Nanobody edits at a strand-rich surface of a Moschus galectin

This site on a galectin from Moschus posed a problem of mixed chemistry. Its strands displayed leucine, methionine and phenylalanine beside lysine, arginine and glutamate, so a binder had to cover nonpolar surface while accommodating nearby charges and exposed backbone. All structures and binding outcomes described here were computed, and none was measured.

Target sequence: MDSLPNPYQQSVSLTVGYMVKIKANIQCPCGKNPEFVVDFCTGIEKGCNIAFHFRVYTNNVVVMNSFQEGGWQEEKKVFSVPFMPGQPFELRFLVLENEYQVFVDNKPTYLFAHRLPSQSVKMLEVRGDIVLTSVDTL

Starting nanobody: QVQLVESGGGLVQAGGSLRLSCAASGFTDPILFMAWYRQAPGKEREWVAAIIVELNSKKYADSVKGRFTISRDNAKNTVYLQMNSLKPEDTAVYYCYVISDDQYWGQGTQVTVSA

Co-folded model of the target and the binder:
Amino acid sequence: MDSLPNPYQQSVSLTVGYMVKIKANIQCPCGKNPEFVVDFCTGIEKGCNIAFHFRVYTNNVVVMNSFQEGGWQEEKKVFSVPFMPGQPFELRFLVLENEYQVFVDNKPTYLFAHRLPSQSVKMLEVRGDIVLTSVDTL
Amino acid sequence: QVQLVESGGGLVQAGGSLRLSCAASGFTDPILFMAWYRQAPGKEREWVAAIIVELNSKKYADSVKGRFTISRDNAKNTVYLQMNSLKPEDTAVYYCYVISDDQYWGQGTQVTVSA
């Protein structure tokens, strides 16, 4: 069985209760800490808005933000980073009315309030220093 | 095999109360999220209330805040929706929704609120 493409892209349509479930392994590139990104984008074109940018710097920080009108907005940083290099993980994004709830290995771990309407999201993108084994929408 | 069984719907006059129950059985994976949705005739299904199970975090749609209360019986994997001060606008089929390994929907229970 082959791993999924990286970057991975999938069309999505978010409603309250919609969940994206991602299974992956963090790869440990020589000479750096692994990083990966999950983006909820309003389109497929370069420079489109990003409703929810979820960036993991392993052993460091998770940065959450939005990209609007050609620029990054206020960062939300969380220094609890339960992603271990070389370990498989399950990452879930649950869409709620006022925020995204993020689960790491079935534990509710991060929150990100909607800045753009969730209905404007058209595309999921997953990329970075991971081997992506599945992406399921529930 | 997973089952969600709703009960407690019925006909009630405006200002009245109903309590909905959803009994969840057959789950082998942890239940992460339990919720109630509703669908009025000719309308799209809409979210009403939810619990994020591990946090016991309860959330409500603005249209029901202060009137509806979601709760859970951990011992029986049963979620409840206490609906007070009911309005004709609350008339709908109410569905139980659970996320565990996958998403699961109940069959729905009818709530009708007469003026």
């Amino acid at each position: 069985m082959d791993s999924l493409p990286n970057p991975y892209q999938q069309s999505v349509s978010l409603t309250v209760g919609y969940m994206v479930k991602i299974k992956a392994n963090i790869q440990c590139p020589c000479g750096k800490n692994p990083e990966f990104v999950v983006d909820f984008c309003t389109g497929i074109e370069k420079g489109c808005n990003i409703a929810f940018h979820f960036r993991v710097y392993t052993n460091n920080v998770v940065v959450m933000n939005s990209f609007q009108e050609g620029g990054w907005q206020e960062e939300k940083k969380v220094f609890s980073v339960p992603f271990m290099p070389g370990q498989p993980f399950e990452l879930r994004f649950l869409v709620l009315e006022n925020e995204y709830q993020v689960f790491v290995d079935n534990k509710p771990t991060y929150l990100f309030a909607h800045r753009l309407p969730s209905q404007s999201v058209k595309m999921l993108e997953v990329r970075g220093d991971i081997v992506l084994t599945s992406v399921d929408t529930l | 095999q997973v089952q969600l069984v709703e009960s407690g719907g019925g006909l009630v006059q405006a200002g009245g109360s109903l309590r909905l129950s959803c009994a969840a059985s057959g789950f082998t994976d942890p239940i992460l999220f339990m919720a109630w949705y509703r669908q009025a005739p000719g309308k799209e299904r809409e979210w009403v209330a939810a619990i994020i199970v591990e946090l016991n975090s309860k959330k409500y749609a603005d249209s029901v805040k202060g009137r509806f209360t979601i709760s859970r019986d951990n011992a029986k994997n049963t979620v409840y929706l206490q609906m007070n001060s009911l309005k004709p606008e609350d008339t709908a089929v109410y569905y139980c929704y659970v996320i565990s390994d996958d998403q699961y929907w109940g069959q729905g229970t009818q709530v009708t609120v007469s003026a």

Numbering is sequential along each chain and follows no antibody scheme. In the starting model, binder L32 and F33 of CDR1 covered a patch around target L94, L96 and F103. CDR2 reached target P108, CDR3 ran past target G17, M19 and K21, and the framework met target V16. Each round edited the best nanobody so far, called the parent, and edits were carried forward only where stated.

In round 1, I99→S was predicted to weaken binding greatly. The CDR3 isoleucine had rested against target M19, and the variant could not be placed reliably. A small, polar serine probably left the methionine poorly covered.

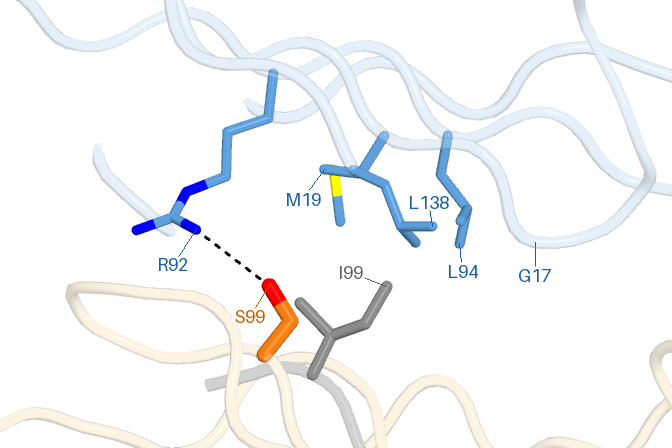
I99→S near target M19 and L94, with the old side chain gray, the new one orange and target residues blue. In every panel, a dashed line is a polar contact in that particular model; the text follows the consensus of the predictions, so the two can differ.

Round 2 combined F33→I + E54→Y + Y97→Q, and predicted affinity decreased sharply. The original residues had touched target L94 and L96, P108, and the G17 backbone, respectively. No dependable binding geometry emerged, and the loss could not be assigned to one edit.

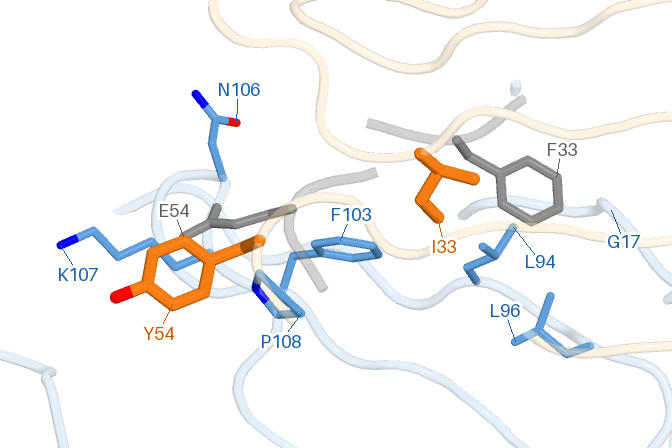
F33→I and E54→Y with target L94, L96 and P108.

With E54→Q in round 3, the nanobody was predicted to bind much more tightly and became the parent. Glutamine kept the contact with target P108 and added a hydrogen bond to the target N106 backbone. Its amide can donate to a backbone carbonyl, which a charged glutamate cannot, and this plausibly explained the gain. Elsewhere, binder F33 gained contact with target G17, while binder I52 lost contact with target F103.

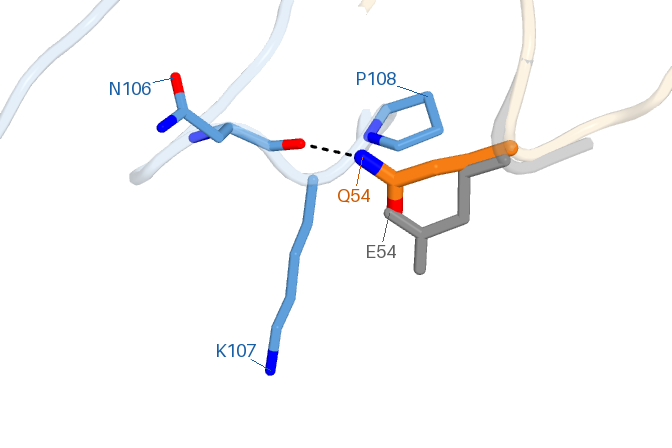
E54→Q beside target N106, K107 and P108.

Q103→M, in round 4, underperformed badly in silico. The CDR3 glutamine had lain against target L138, and the variant had no trustworthy placement. Although methionine generally suits a leucine neighbor, this position may have needed a polar tip.

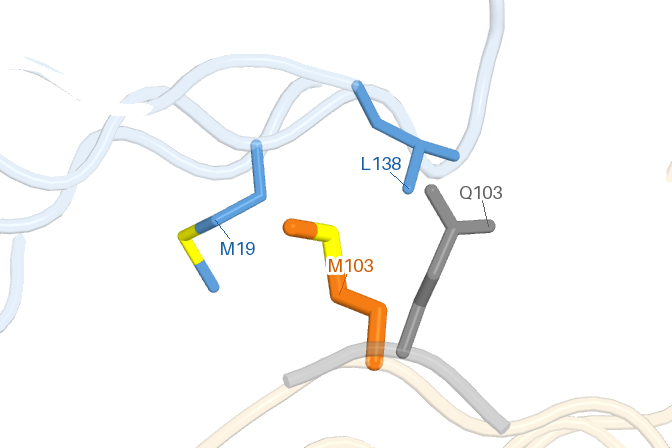
Q103→M near target M19 and L138.

Round 5 introduced L55→H, which was predicted to destabilize the complex severely. Leucine had met the nonpolar ring of target P108, a surface that the more polar, rigid histidine probably matched less well. The new contacts could not be determined.

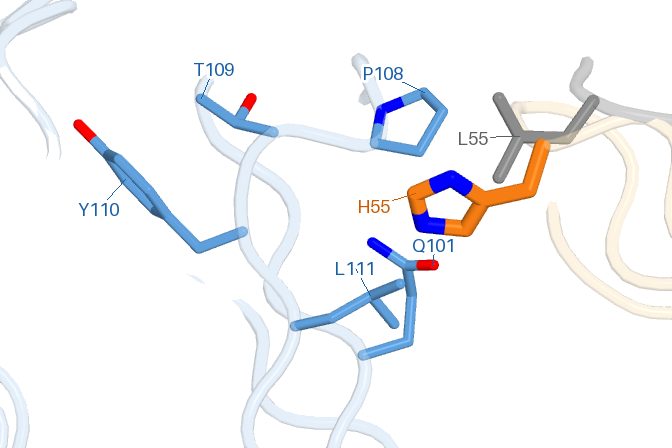
L55→H, overlaid on the parent's pose, near target Q101, P108 and Y110.

After D101→A in round 6, predicted affinity decreased steeply. The backbone hydrogen bond to target K21 survived, so direct contacts did not explain the loss. Removing a negative charge near target K21 and R92 may have cost longer-range attraction.

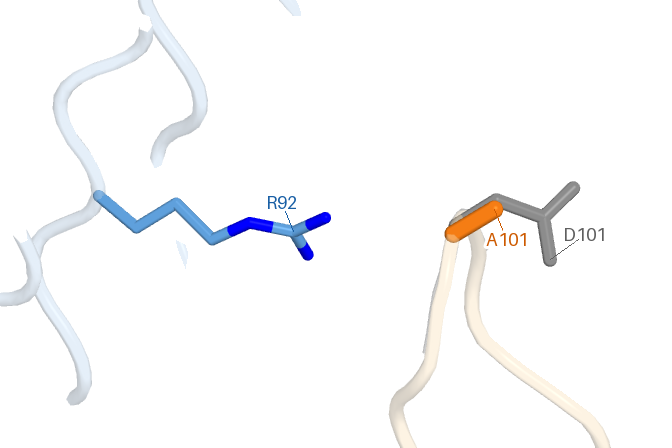
D101→A beside target R92.

In round 7, Y97→F was predicted to weaken binding markedly. Tyrosine had hydrogen-bonded to the target G17 backbone, and phenylalanine kept the bulky ring without its hydroxyl. A wholly nonpolar ring may have suited that backbone poorly, although the variant's geometry was too uncertain to tell.

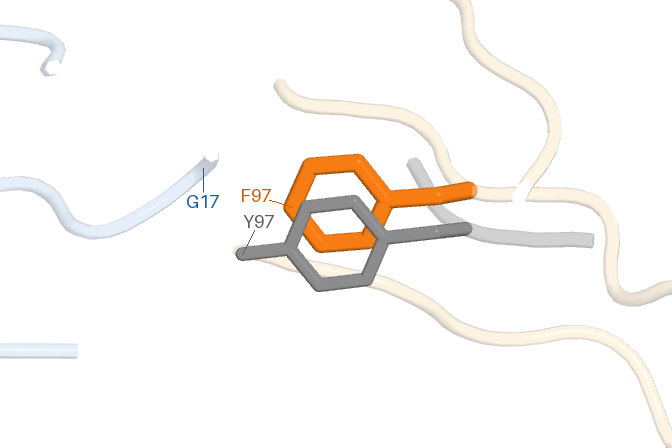
Y97→F beside target G17.

D101→E left predicted affinity about the same in round 8 and was not adopted. The backbone bond to target K21 persisted, and the longer side chain formed salt bridges with target K21 and K23. It also approached target E90, whose like charge may have offset that attraction.

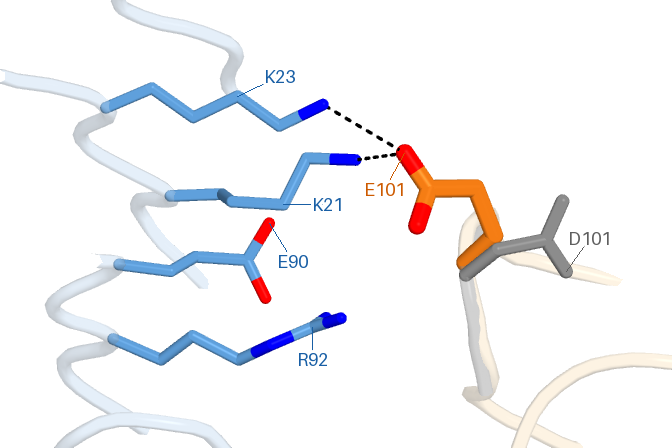
D101→E among target K21, K23, E90 and R92.

The round 9 variant, P30→Q + L32→I + Q103→V, was predicted to bind far more weakly. Binder position 30 still grazed target N106, position 32 still met target R92, F103 and N106, and position 103 still met target L138. Binder I52 regained target F103 as binder F33 lost target G17. These modest shifts did not account for so large a decline.

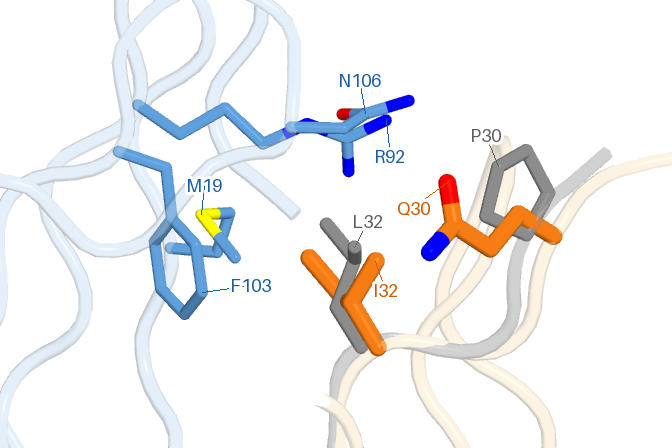
L32→I and P30→Q with target R92, F103 and N106.

For L32→M + I99→A + D101→G in round 10, predicted affinity decreased greatly. No credible arrangement of the complex was found. The edits altered the residue against target F103, shortened the one against target M19 and replaced an acid with flexible glycine, and any of these could have contributed.

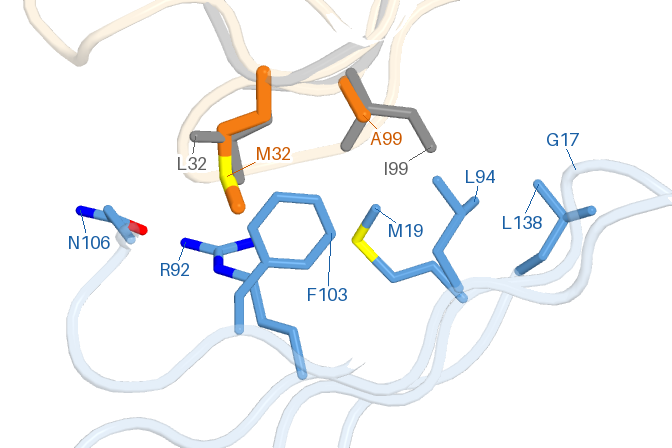
L32→M and I99→A with target M19, R92 and F103.

Round 11 brought K58→P + D101→E + Q103→K, which far outperformed the parent in silico and replaced it. Binder position 58 made no lasting target contact before or after, E101 kept the backbone bond to target K21, and K103 stayed against target L138. The contacts therefore offered no explanation. Proline might have stiffened CDR2, or lysine might have favored the target's carboxyl terminus at L138. D101→E alone had been neutral, but neither of the other edits was isolated.

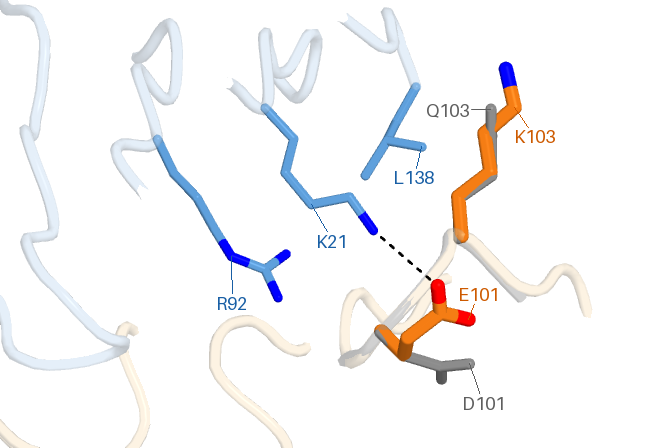
D101→E and Q103→K with target K21, R92 and L138.

L32→Y + F33→D + Q54→Y was predicted to destabilize the complex strongly in round 12. The variant lacked a reliable binding mode. Possible causes included crowding at target F103, a charge placed against target L94 and L96, and loss of the amide that had bonded to target N106.

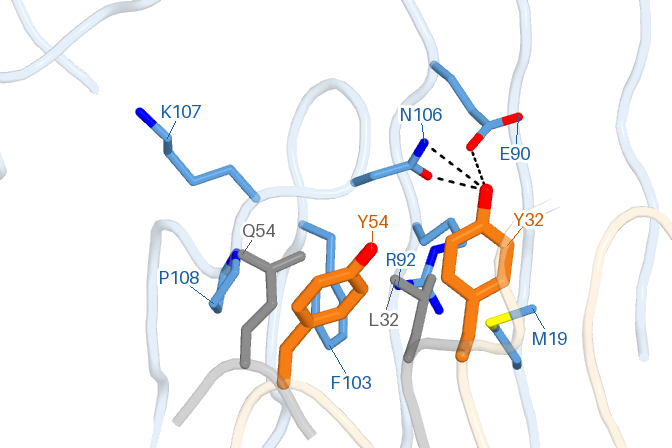
L32→Y and Q54→Y with target R92, F103, N106 and P108.

In round 13, I52→L + Q54→A + E101→S underperformed by a wide margin in silico. Binder L52 kept target L96 but lost target F103, and binder A54 kept target P108 but lost the bond to target N106. Binder S101 retained its backbone bond to target K21 without the negative charge, while binder Y97 no longer packed against target G17. The result was consistent with rounds 3 and 6, though the effects could not be separated.

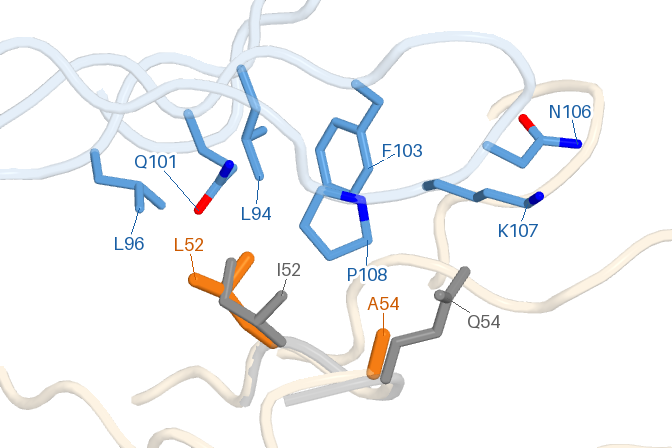
I52→L and Q54→A with target L96, F103, N106 and P108.

Round 14 tested F33→T alone, and the nanobody was predicted to bind much more weakly. The phenyl ring had spanned target G17, L94 and L96. Threonine was probably too small and polar to cover that patch, and no convincing complex was modelled.

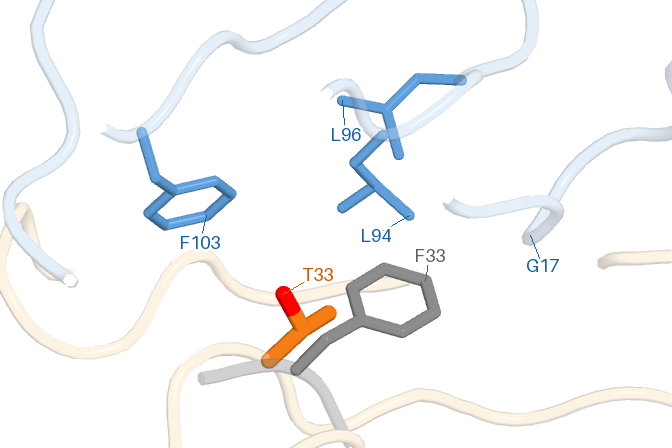
F33→T near target G17, L94, L96 and F103.

With L32→Y + S100→Y + E101→K in round 15, predicted affinity decreased sharply. Binder L32 and the S100 backbone had both engaged target R92, and the new contacts were unresolved. The added rings may have crowded that arginine, while the charge reversal may have repelled target K21.

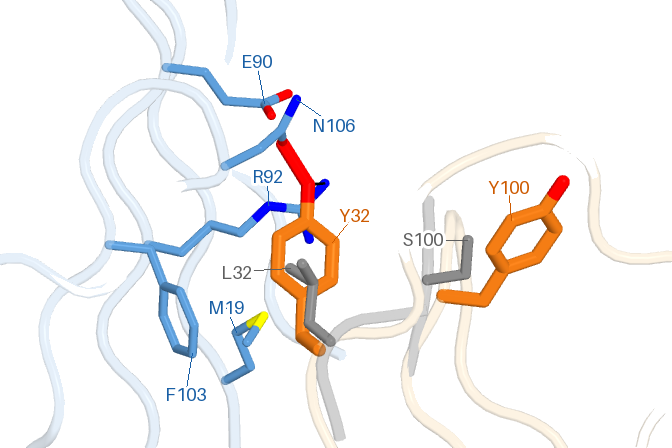
L32→Y and S100→Y with target M19, R92 and F103.

Y97→T, in round 16, performed about as well as the parent in silico and was not retained. Threonine gave up the hydrogen bond and packing at target G17, and binder F33 lost target L96. However, binder K103 now bonded to the target G17 backbone, and binder E101 paired with target K23 while nearing target E90. The lysine, absent in round 7, may have substituted for the tyrosine hydroxyl.

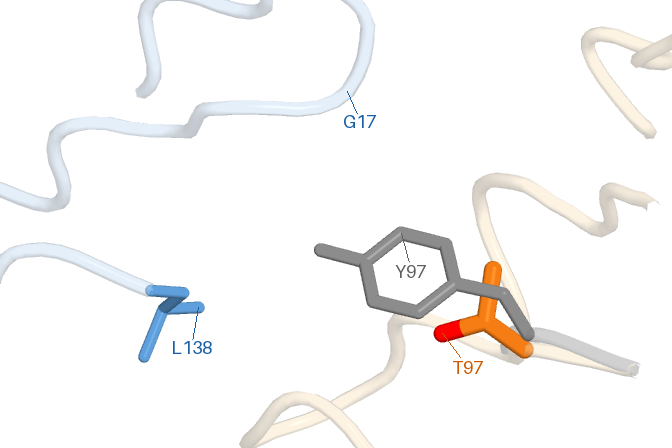
Y97→T near target G17 and L138.

In round 17, K103→R made no appreciable difference to predicted affinity, and lysine stayed. Arginine preserved the packing against target L138 and added a hydrogen bond to its backbone. Either long, basic side chain appeared adequate, and the extra bond brought no evident benefit.

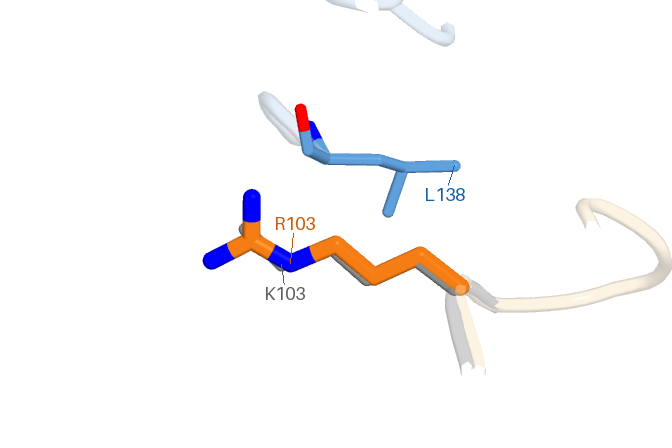
K103→R beside target L138.

Round 18 joined F33→L + I99→V + S100→V, which was predicted to weaken binding severely. The variant could not be positioned with confidence. Smaller side chains may have left gaps over target L94, L96 and M19, or branching at binder position 100 may have disturbed the backbone bond to target R92.

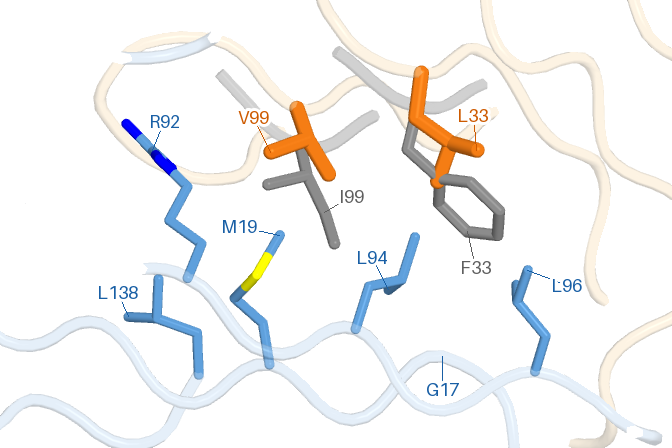
I99→V and F33→L with target M19, L94 and L96.

The best design overall came from round 11 and carried E54→Q + K58→P + D101→E + Q103→K. It was predicted to bind far more tightly than the starting nanobody, with a confidently modelled interface.

Final nanobody: QVQLVESGGGLVQAGGSLRLSCAASGFTDPILFMAWYRQAPGKEREWVAAIIVQLNSPKYADSVKGRFTISRDNAKNTVYLQMNSLKPEDTAVYYCYVISEDKYWGQGTQVTVSA

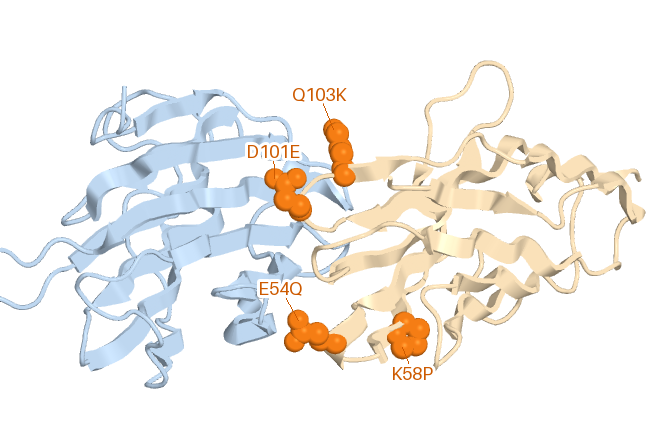
The final complex, with the target pale blue, the binder pale orange and side chains that differ from the start as orange spheres.

Overall, the predictions favored a nonpolar center, with binder L32 against target F103 and R92, an aromatic F33 over target L94 and L96, I52 beside target L96 and F103, L55 on target P108 and I99 on target M19. Around it they favored an amide at binder position 54 for the target N106 backbone, an acid at 101 near target K21, and a long, polar or basic side chain at 103 beside target L138. The target G17 backbone appeared to need a hydrogen-bond partner, which binder Y97 or K103 could supply. Binder S100 bonded to target R92 through its backbone. Binder Y37 and W47 at target V16, and the salt bridge from binder K59 to target E99, completed the interface but were never varied.

The predictions disfavored small or polar replacements at binder positions 33 and 99, histidine at 55, phenylalanine at 97, loss of the acid at 101 and a nonpolar tip at 103. Tyrosine at 32, 54 or 100 was also suspect, though tested only alongside other edits.